# Lecture notes: designing a minibinder against 5'-deoxynucleotidase

The target is a bacterial 5'-deoxynucleotidase, and the sequence shown may be one domain of it.

Target sequence: MLEKLIDFFMKVLRLKRVPRSGWIYYGVRDPETVASHSFNVAFLSLILCEILKKEREIDCEKVLKMAILHELGEVELGDIHFEGRRLIGDAVEEGERRAVKEILEEAGLSSLYPVWEEFERAESFEANLVRALDKIDLYLTALDYEETGIKRLDAFWKTGANRKHFGVHPLIEKIFKILKERRDG

Starting binder, 69 residues: SEKEEVLEILREMAIKLLILHKDKNYYEYKAYRNPGDDNYRYMYYYREREYYRFQRNFYAILRIYDELS

Backbone model:
């Protein structure tokens, strides 16, 4: 029903107000929202997919869907940074899966759940590409925060945890290397 | 120990953060479904401010805890 679809759109609007908790953790006072992050991940995914499809088969429609959907759990749970998730354990992850599934079912959009779940499993090339670009967005944002004087982020740059999926394609590793050189220079 | 005490506080705060987020969403939905009911809109804005204030405090304390590690 159209009323249920509008209710779903109203829930998704929350992402426009949910701050990125990872930046709060590093002491950024007015960080970007989950929605602003998700837009840039989708943008990077579009561009990288156009470049890489010249070399190999990629389901670019699915890549874009993953990029748009990957933060949908934040609608119900808020953005709980991975450091906070480790305090609570696996219950948060299962709660997120249940919340995403229910939100999509209520809207009559259950066909999107496998795409969201594929991103979460991180086993396909498409999922690993989106996960890598999700983290590339973090480094782009960190450079912007440092260059505009919002916050020095030395501890963020020191951790290797955000680089797990950069091996998905050599272009990602090259992009990161250039970003780190820009920061260090 | 001090570190274990802070960890227990952080666990309780993480659970409360989830509860505050859920409460905020409840009043947001009620305000949406009941336009013109100022009580639901007031409660939504109150819960929203409470959630974000608590969130900032939680992550500040978590950062301190991580530095002690």
């Amino acid at each position: 029903m159209l009323e249920k679809l509008i209710d779903f759109f109203m829930k998704v609007l929350r992402l426009k107000r949910v701050p990125r908790s990872g930046w709060i953790y590093y002491g950024v006072r007015d960080p970007e929202t989950v929605a602003s992050h998700s837009f840039n991940v989708a943008f990077l995914s579009l561009i990288l997919c156009e470049i890489l499809k010249k070399e190999r088969e990629i389901d670019c429609e699915k890549v874009l869907k993953m990029a748009i959907l990957h933060e949908l759990g934040e609608v119900e749970l808020g953005d709980i940074h991975f450091e906070g998730r480790r305090l609570i354990g696996d219950a948060v992850e299962e709660g997120e899966r249940r919340a995403v599934k229910e939100i999509l079912e209520e809207a009559g959009l259950s066909s999107l759940y496998p795409v969201w779940e594929e991103f979460e499993r991180a086993e396909s090339f498409e999922a690993n590409l989106v996960r890598a670009l999700d983290k590339i967005d973090l480094y782009l944002t960190a450079l912007d925060y440092e260059e505009t004087g919002i916050k020095r982020l030395d501890a963020f740059w020191k951790t290797g945890a955000n680089r797990k999926h950069f091996g998905v394609h050599p272009l990602i590793e090259k992009i990161f290397k250039i970003l780190k050189e820009r920061r260090d220079g | 120990s001090e570190k274990e005490e802070v960890l227990e506080i952080l666990r309780e705060m993480a659970i409360k953060l989830l509860i505050l987020h859920k409460d905020k969403n409840y009043y947001e939905y009620k305000a949406y479904r009941n336009p013109g009911d100022d009580n639901y809109r007031y409660m939504y804005y109150y819960r929203e401010r409470e959630y974000y204030r608590f969130q900032r405090n939680f992550y500040a304390i978590l950062r301190i805890y991580d530095e002690l590690s």

All structures here are computed models, and every verdict on binding comes from a predicted interface score, not from a measurement.

## Trial 1: Y32->W

The first mutation was made on the starting design, which served as the current lead. Binder Y32, in helix 1, lay against target M10 and hydrogen-bonded to target D7.

Regarding the target, the Y32->W variant was predicted to be a better binder than the current lead, and it became the new lead. W32 kept the hydrogen bond to D7 and the contact with M10, and it also reached target I6. A likely reason is that the larger aromatic ring covered more of this hydrophobic patch without giving up its polar partner.

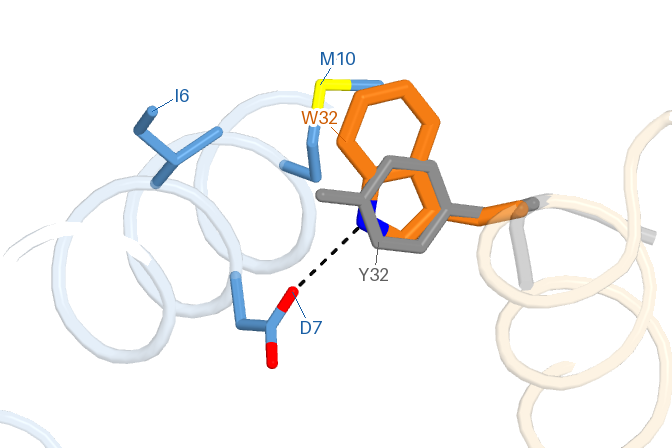
Close-up of Y32->W with target residues I6, D7 and M10; the old side chain is gray, the new one orange and the target's residues blue. These views use one predicted model apiece and draw its polar contacts as dashes; a bond that most other predictions lack is treated as absent in the text.

## Trial 2: I15->F with Y44->R

Two mutations were made together on the W32 lead. Binder I15, in helix 1, grazed target I88. Binder Y44, in helix 2, sat at the edge of the interface near target R17.

If I had to sum up I15->F with Y44->R in a word, it would be neutral: predicted binding was about the same, and the lead did not change. F15 made a firmer contact with I88, while R44 placed a positive charge near the positive R17. A small hydrophobic gain may have been offset by that repulsion, but the pair was never separated, so this remains a guess.

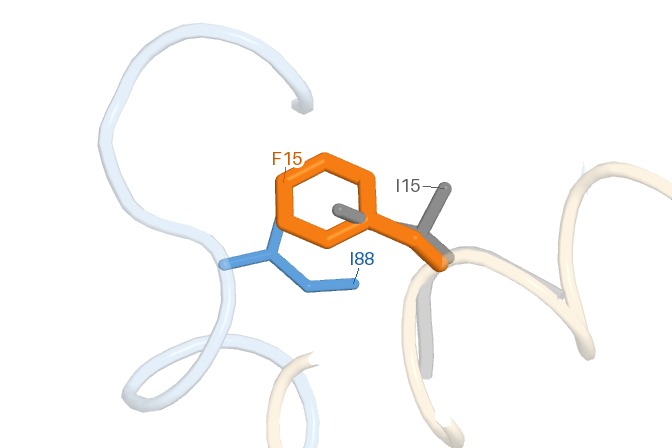
Close-up of I15->F with target residue I88.

## Trial 3: F58->L

This single mutation was also made on the W32 lead. Binder F58, in helix 2, rested against target L87.

The predicted affinity of the F58->L variant, set against the current lead, came out about even, so the lead stayed as it was. L58 only grazed L87. Leucine is smaller than phenylalanine, which probably explains the thinner contact, yet the prediction put little value on the difference.

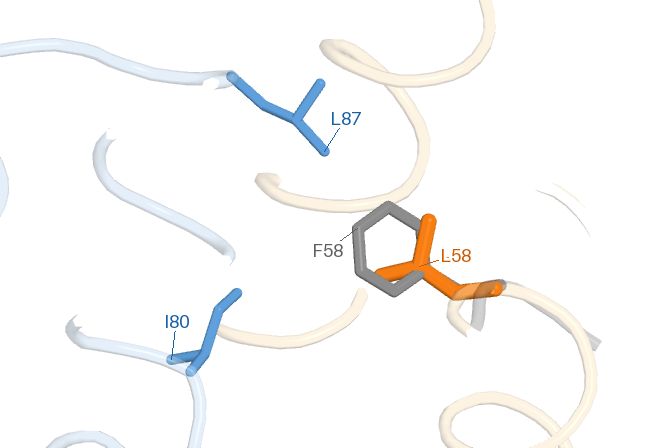
Close-up of F58->L with target residues I80 and L87.

## Trial 4: H21->F with E48->W

The W32 lead received two more mutations. Binder H21, in the middle of helix 1, touched target E76, L77 and G78 and hydrogen-bonded to the backbone of G78. Binder E48, in helix 2, had only a slight contact with target R17, despite their opposite charges.

Status of H21->F with E48->W: predicted affinity improved over the current lead, and both mutations were carried forward. F21 gave up the hydrogen bond but kept its three neighbors and added target V18. W48 now lay against R17. More nonpolar and aromatic surface at the interface plausibly helped, though the trial cannot say which mutation mattered more.

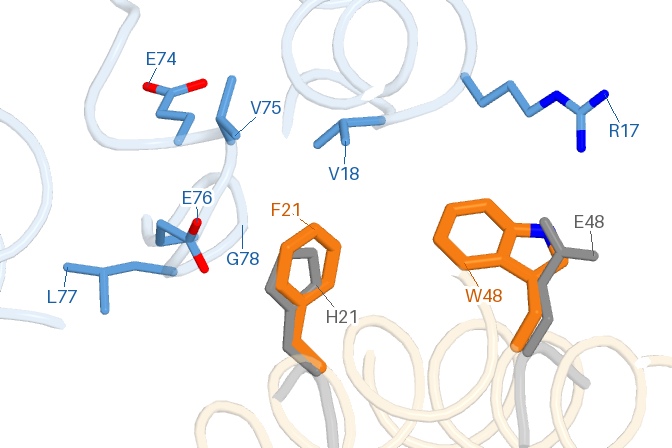
Close-up of H21->F and E48->W with target residues R17, V18, E74, V75, E76, L77 and G78.

## Trial 5: F21->R with W32->R

Both mutations replaced aromatic residues of the new lead in helix 1. Binder F21 touched target V18, E76, L77 and G78. Binder W32 covered target I6 and M10 and hydrogen-bonded to D7.

In the F21->R, W32->R variant, recognition of the target was predicted to be far poorer than in the current lead, which was kept. R21 held on to L77 and G78, reached I80 and hydrogen-bonded to the backbone of L77, but it lost V18 and E76. R32 kept only M10. Binder L18, nearby, also lost contacts with target L77 and I88. Putting charge where aromatic rings had met nonpolar residues is the likely fault, and the two positions share the blame.

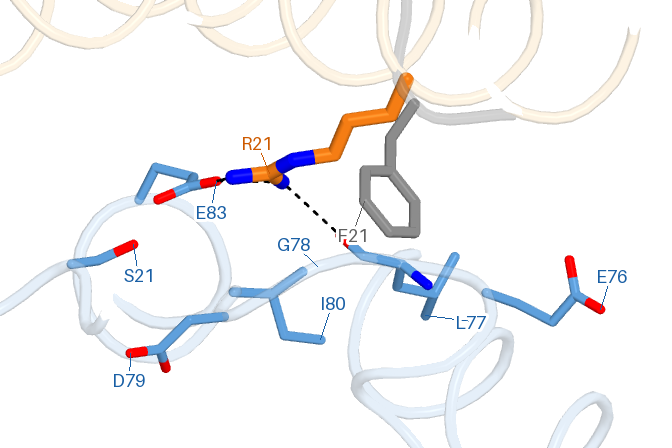
Close-up of F21->R with target residues S21, E76, L77, G78, D79, I80 and E83.

## Trial 6: R33->H with Y44->D

Binder R33, near the end of helix 1, formed salt bridges with target E3 and D7. Binder Y44, in helix 2, hydrogen-bonded to target R17.

Regarding the target, the R33->H, Y44->D variant was predicted to be a far worse binder than the current lead, which remained in place. H33 had no lasting contact with the target, and D44 made only a marginal one with R17. Losing a full positive charge opposite two acidic residues is a reasonable explanation, but the change at position 44 came with it and may have contributed.

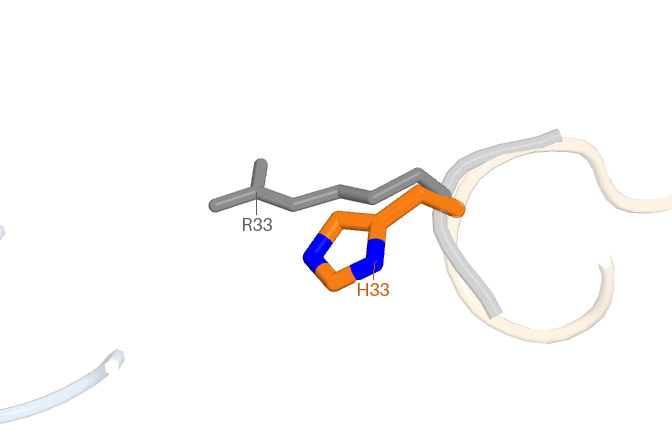
Close-up of R33->H, with the old binder laid onto the new pose; no target residue is close enough to be drawn.

## Trial 7: F21->Y with R56->Y

Position 21 was changed again, this time to another aromatic residue. Binder F21 had the contacts described above. Binder R56, in helix 2, touched target I24 and hydrogen-bonded to the backbone of R29.

In a word, F21->Y with R56->Y was neutral: the prediction was about the same, and the lead was unchanged. Y21 kept all of F21's neighbors, added V75 and hydrogen-bonded to the backbone of E74 and V75. Y56 still touched I24 and hydrogen-bonded to the backbone of D30 instead. Binder N25, however, lost its hydrogen bond to the backbone of V75. Tyrosine has nearly the shape of phenylalanine, which may be why this site tolerated it.

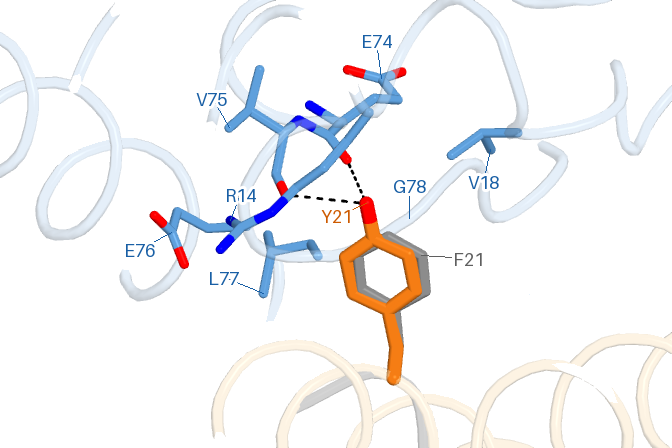
Close-up of F21->Y with target residues R14, V18, E74, V75, E76, L77 and G78.

## Trial 8: E28->K with R33->Q

Both mutations altered charged residues in helix 1. Binder E28 formed a salt bridge with target R14. Binder R33 formed salt bridges with target E3 and D7.

The predicted affinity of the E28->K, R33->Q variant, set against the current lead, came out far behind, and the lead stood. K28 sat near target R17, positive beside positive. Q33, which is uncharged, had only a faint contact with D7. The simplest inference is that charge pairing was lost at both places, and the trial does not divide the cost between them.

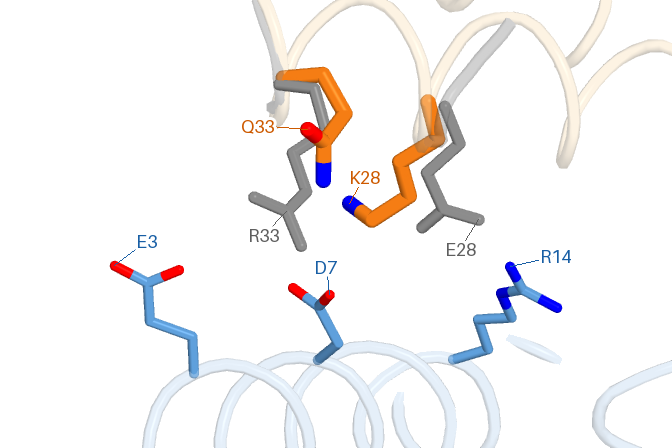
Close-up of E28->K and R33->Q with target residues E3, D7 and R14.

## Trial 9: F21->E with Y29->K

Binder F21 was replaced once more, now with an acidic residue. Its partner in this trial, binder Y29 in helix 1, came only marginally near target D7.

Status of F21->E with Y29->K: predicted affinity was much diminished versus the current lead, which was kept. E21 touched L77 and hydrogen-bonded to the backbone of G78, but lost V18 and E76. K29 found no stable partner. Binder L18 also lost its contacts with L77, I80 and I88. A negative charge suits this largely nonpolar pocket poorly, and it also sits near the acidic E76, so position 21 is the likelier culprit, though not a proven one.

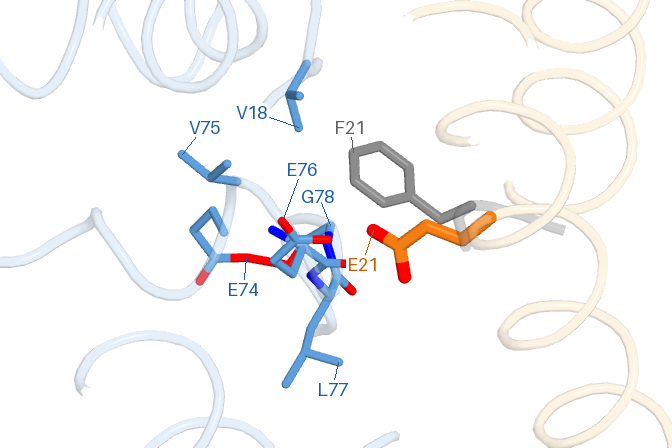
Close-up of F21->E with target residues V18, E74, V75, E76, L77 and G78.

## Trial 10: F21->M with N25->Y

Here binder F21 became a flexible nonpolar residue. Binder N25, one turn further along helix 1, touched target R14, hydrogen-bonded to it, and hydrogen-bonded to the backbone of V75.

In the F21->M, N25->Y variant, recognition of the target was predicted to be far poorer than in the current lead, so nothing was carried forward. M21 kept L77 and G78 but lost V18 and E76. Y25 kept its hydrogen bond to the backbone of V75 and touched R14, V75 and E76, but no longer hydrogen-bonded to R14. Methionine lacks an aromatic ring, which may matter here, but the bulkier Y25 could equally be responsible.

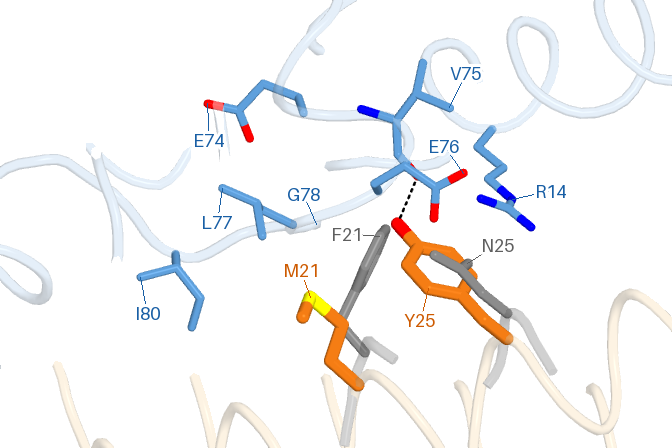
Close-up of F21->M and N25->Y with target residues R14, E74, V75, E76, L77, G78 and I80.

## Trial 11: A60->P

This mutation stood alone. Binder A60, in helix 2, had no lasting contact with the target.

Regarding the target, the A60->P variant was predicted to be about as good a binder as the current lead, which did not change. P60 made only a passing contact with target I24. Proline usually disturbs a helix, so the neutral result is a little surprising, and the contacts do not explain it.

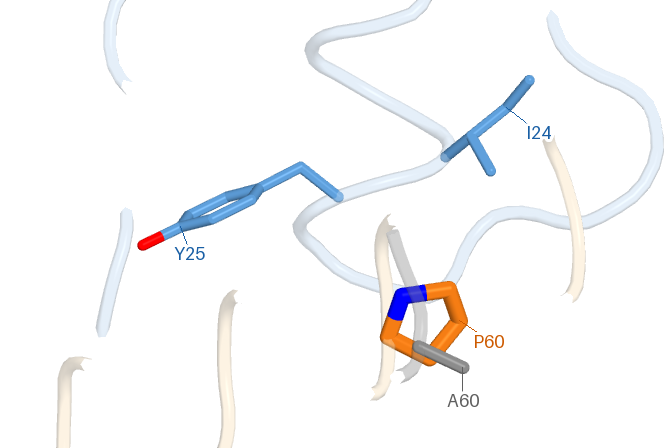
Close-up of A60->P with target residues I24 and Y25.

## Trial 12: R11->Q

Another single mutation followed, near the start of helix 1. Binder R11 touched target L87 and hydrogen-bonded to its backbone.

In a word, R11->Q was neutral: predicted binding was about the same, and the lead stayed. Q11 kept the contact with L87 but not the hydrogen bond. Since R11 had no acidic partner on the target, removing its charge probably cost little.

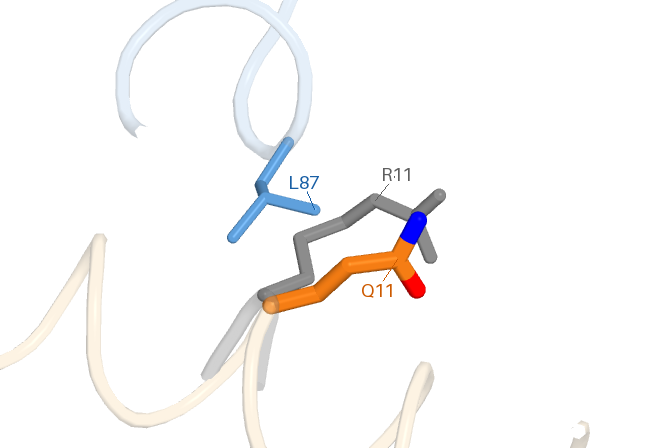
Close-up of R11->Q with target residue L87.

## Trial 13: E28->A with F58->L

Binder E28 formed its salt bridge with target R14, while binder F58 touched target G84 and L87.

The predicted affinity of the E28->A, F58->L variant, set against the current lead, came out behind, and the lead was kept. A28 still touched R14 but could not form a salt bridge, and L58 only skimmed L87. F58->L had been neutral alone on an earlier lead, which points towards the lost charge at position 28. That is a hint, since the background had changed.

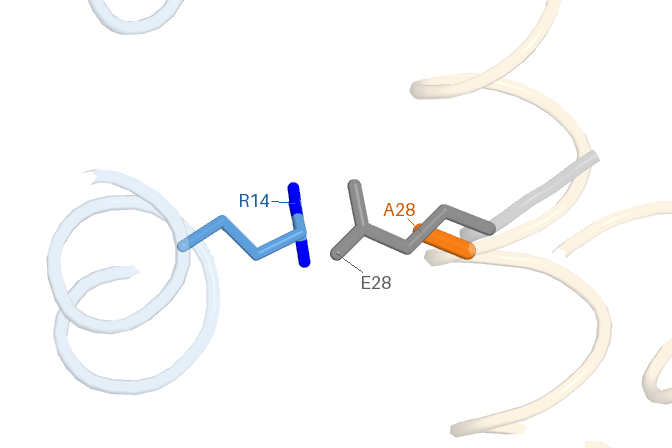
Close-up of E28->A with target residue R14.

## Trial 14: A14->L with Q55->K

Binder A14, in helix 1, touched target L87 and I88. Binder Q55, in helix 2, touched target I24.

Status of A14->L with Q55->K: predicted affinity improved over the current lead, and both mutations were carried forward. L14 kept its neighbors and added I80. K55 kept I24, added P19 and S21, and hydrogen-bonded to S21 and to the backbone of P19 and G78. Binder W48 lost its contact with R17 along the way. A larger nonpolar side chain and a longer polar one each gained contacts, so either or both may have helped.

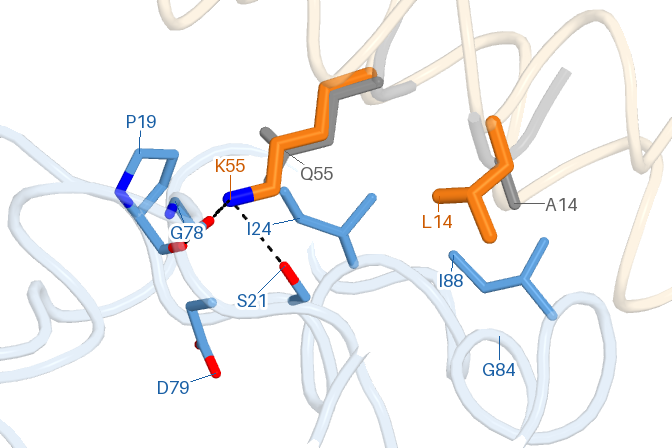
Close-up of Q55->K and A14->L with target residues P19, S21, I24, G78, D79, G84 and I88.

## Trial 15: R33->K with R63->A

Binder R33 still bridged target E3 and D7. Binder R63, late in helix 2, lay against target Y25.

In the R33->K, R63->A variant, recognition of the target was predicted to be about equal to that of the current lead, which was retained. K33 kept both salt bridges, and A63 still touched Y25. Lysine carries the same positive charge as arginine, which probably explains why position 33 accepted it.

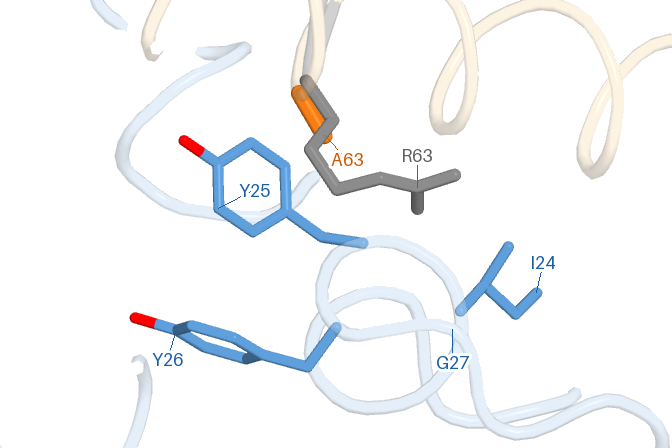
Close-up of R63->A with target residues I24, Y25, Y26 and G27.

## Trial 16: Y29->V with Y52->L

Binder Y29 was again only marginally near target D7. Binder Y52, in helix 2, touched target P19 and hydrogen-bonded to D30 and to the backbone of R29.

Regarding the target, the Y29->V, Y52->L variant was predicted to be about as good a binder as the current lead, which held its place. V29 had only a slight contact with target R14. L52 kept P19 but lost both hydrogen bonds. Meanwhile W48 regained R17 and added V18, while W32 lost I6 and its hydrogen bond to D7. These gains and losses may have balanced.

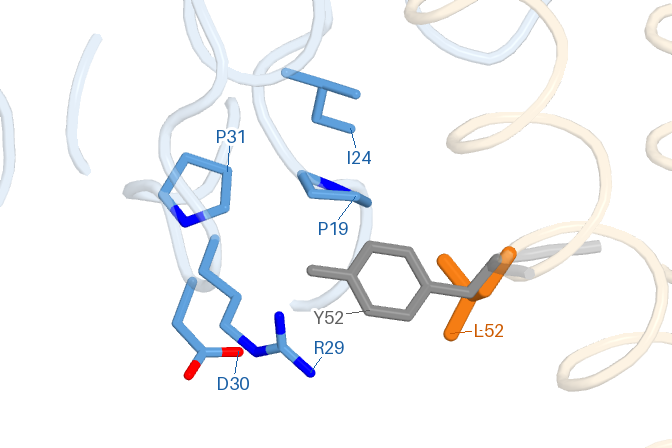
Close-up of Y52->L with target residues P19, I24, R29, D30 and P31.

## The overall best design

The best design was the one reached in trial 14. It carries Y32->W, H21->F, E48->W, A14->L and Q55->K, and it was predicted to bind far better than the starting design.

Final binder: SEKEEVLEILREMLIKLLILFKDKNYYEYKAWRNPGDDNYRYMYYYRWREYYRFKRNFYAILRIYDELS

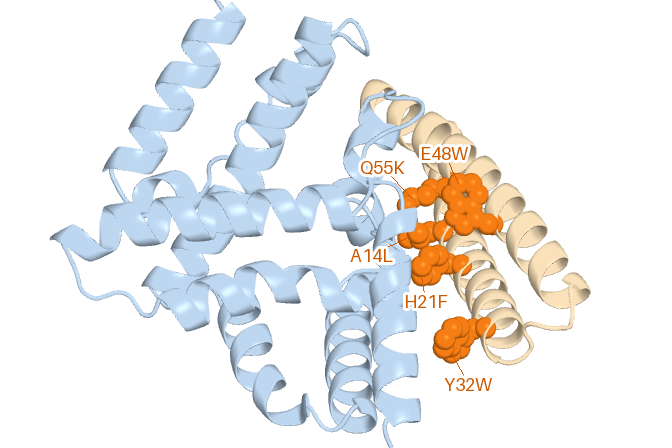
The whole final complex, with the target pale blue, the binder pale orange and the side chains that differ from the start shown as orange spheres.

## What this target wants from a binder

The predictions favor a helix 1 that combines aromatic and nonpolar contacts with well-placed charges. At position 32, a large aromatic residue is the best-supported choice: tryptophan improved the prediction by itself, covering target I6 and M10 while hydrogen-bonding to D7.

Position 21 faces target V18, E76, L77 and G78. Phenylalanine and tyrosine both did well there, whereas variants with arginine, glutamate or methionine fell far behind. Each of those had a second mutation, so the advice is to prefer an aromatic ring and avoid charge, with more doubt about methionine.

Position 33 needs a positive charge opposite target E3 and D7. Arginine and lysine served; histidine and glutamine appeared only in much weaker variants, again with companions. Position 28 favors a negative charge facing target R14. Lysine and alanine there both accompanied losses, and lysine should be avoided next to target R14 and R17.

Leucine at 14, near target I80, L87 and I88, and lysine at 55, near target P19, S21, I24 and G78, are favored as a pair. Tryptophan at 48 is less certain: it arrived with F21, and its contact with R17 came and went.

Other positions look more forgiving. Changes at 11 and 60 alone were neutral, as was F58->L when first tried. Variants altered at 52, 56 and 63 also held level, though always with a second mutation. The predictions therefore favor protecting positions 21, 28, 32 and 33 first, and using the tolerant positions for other design needs.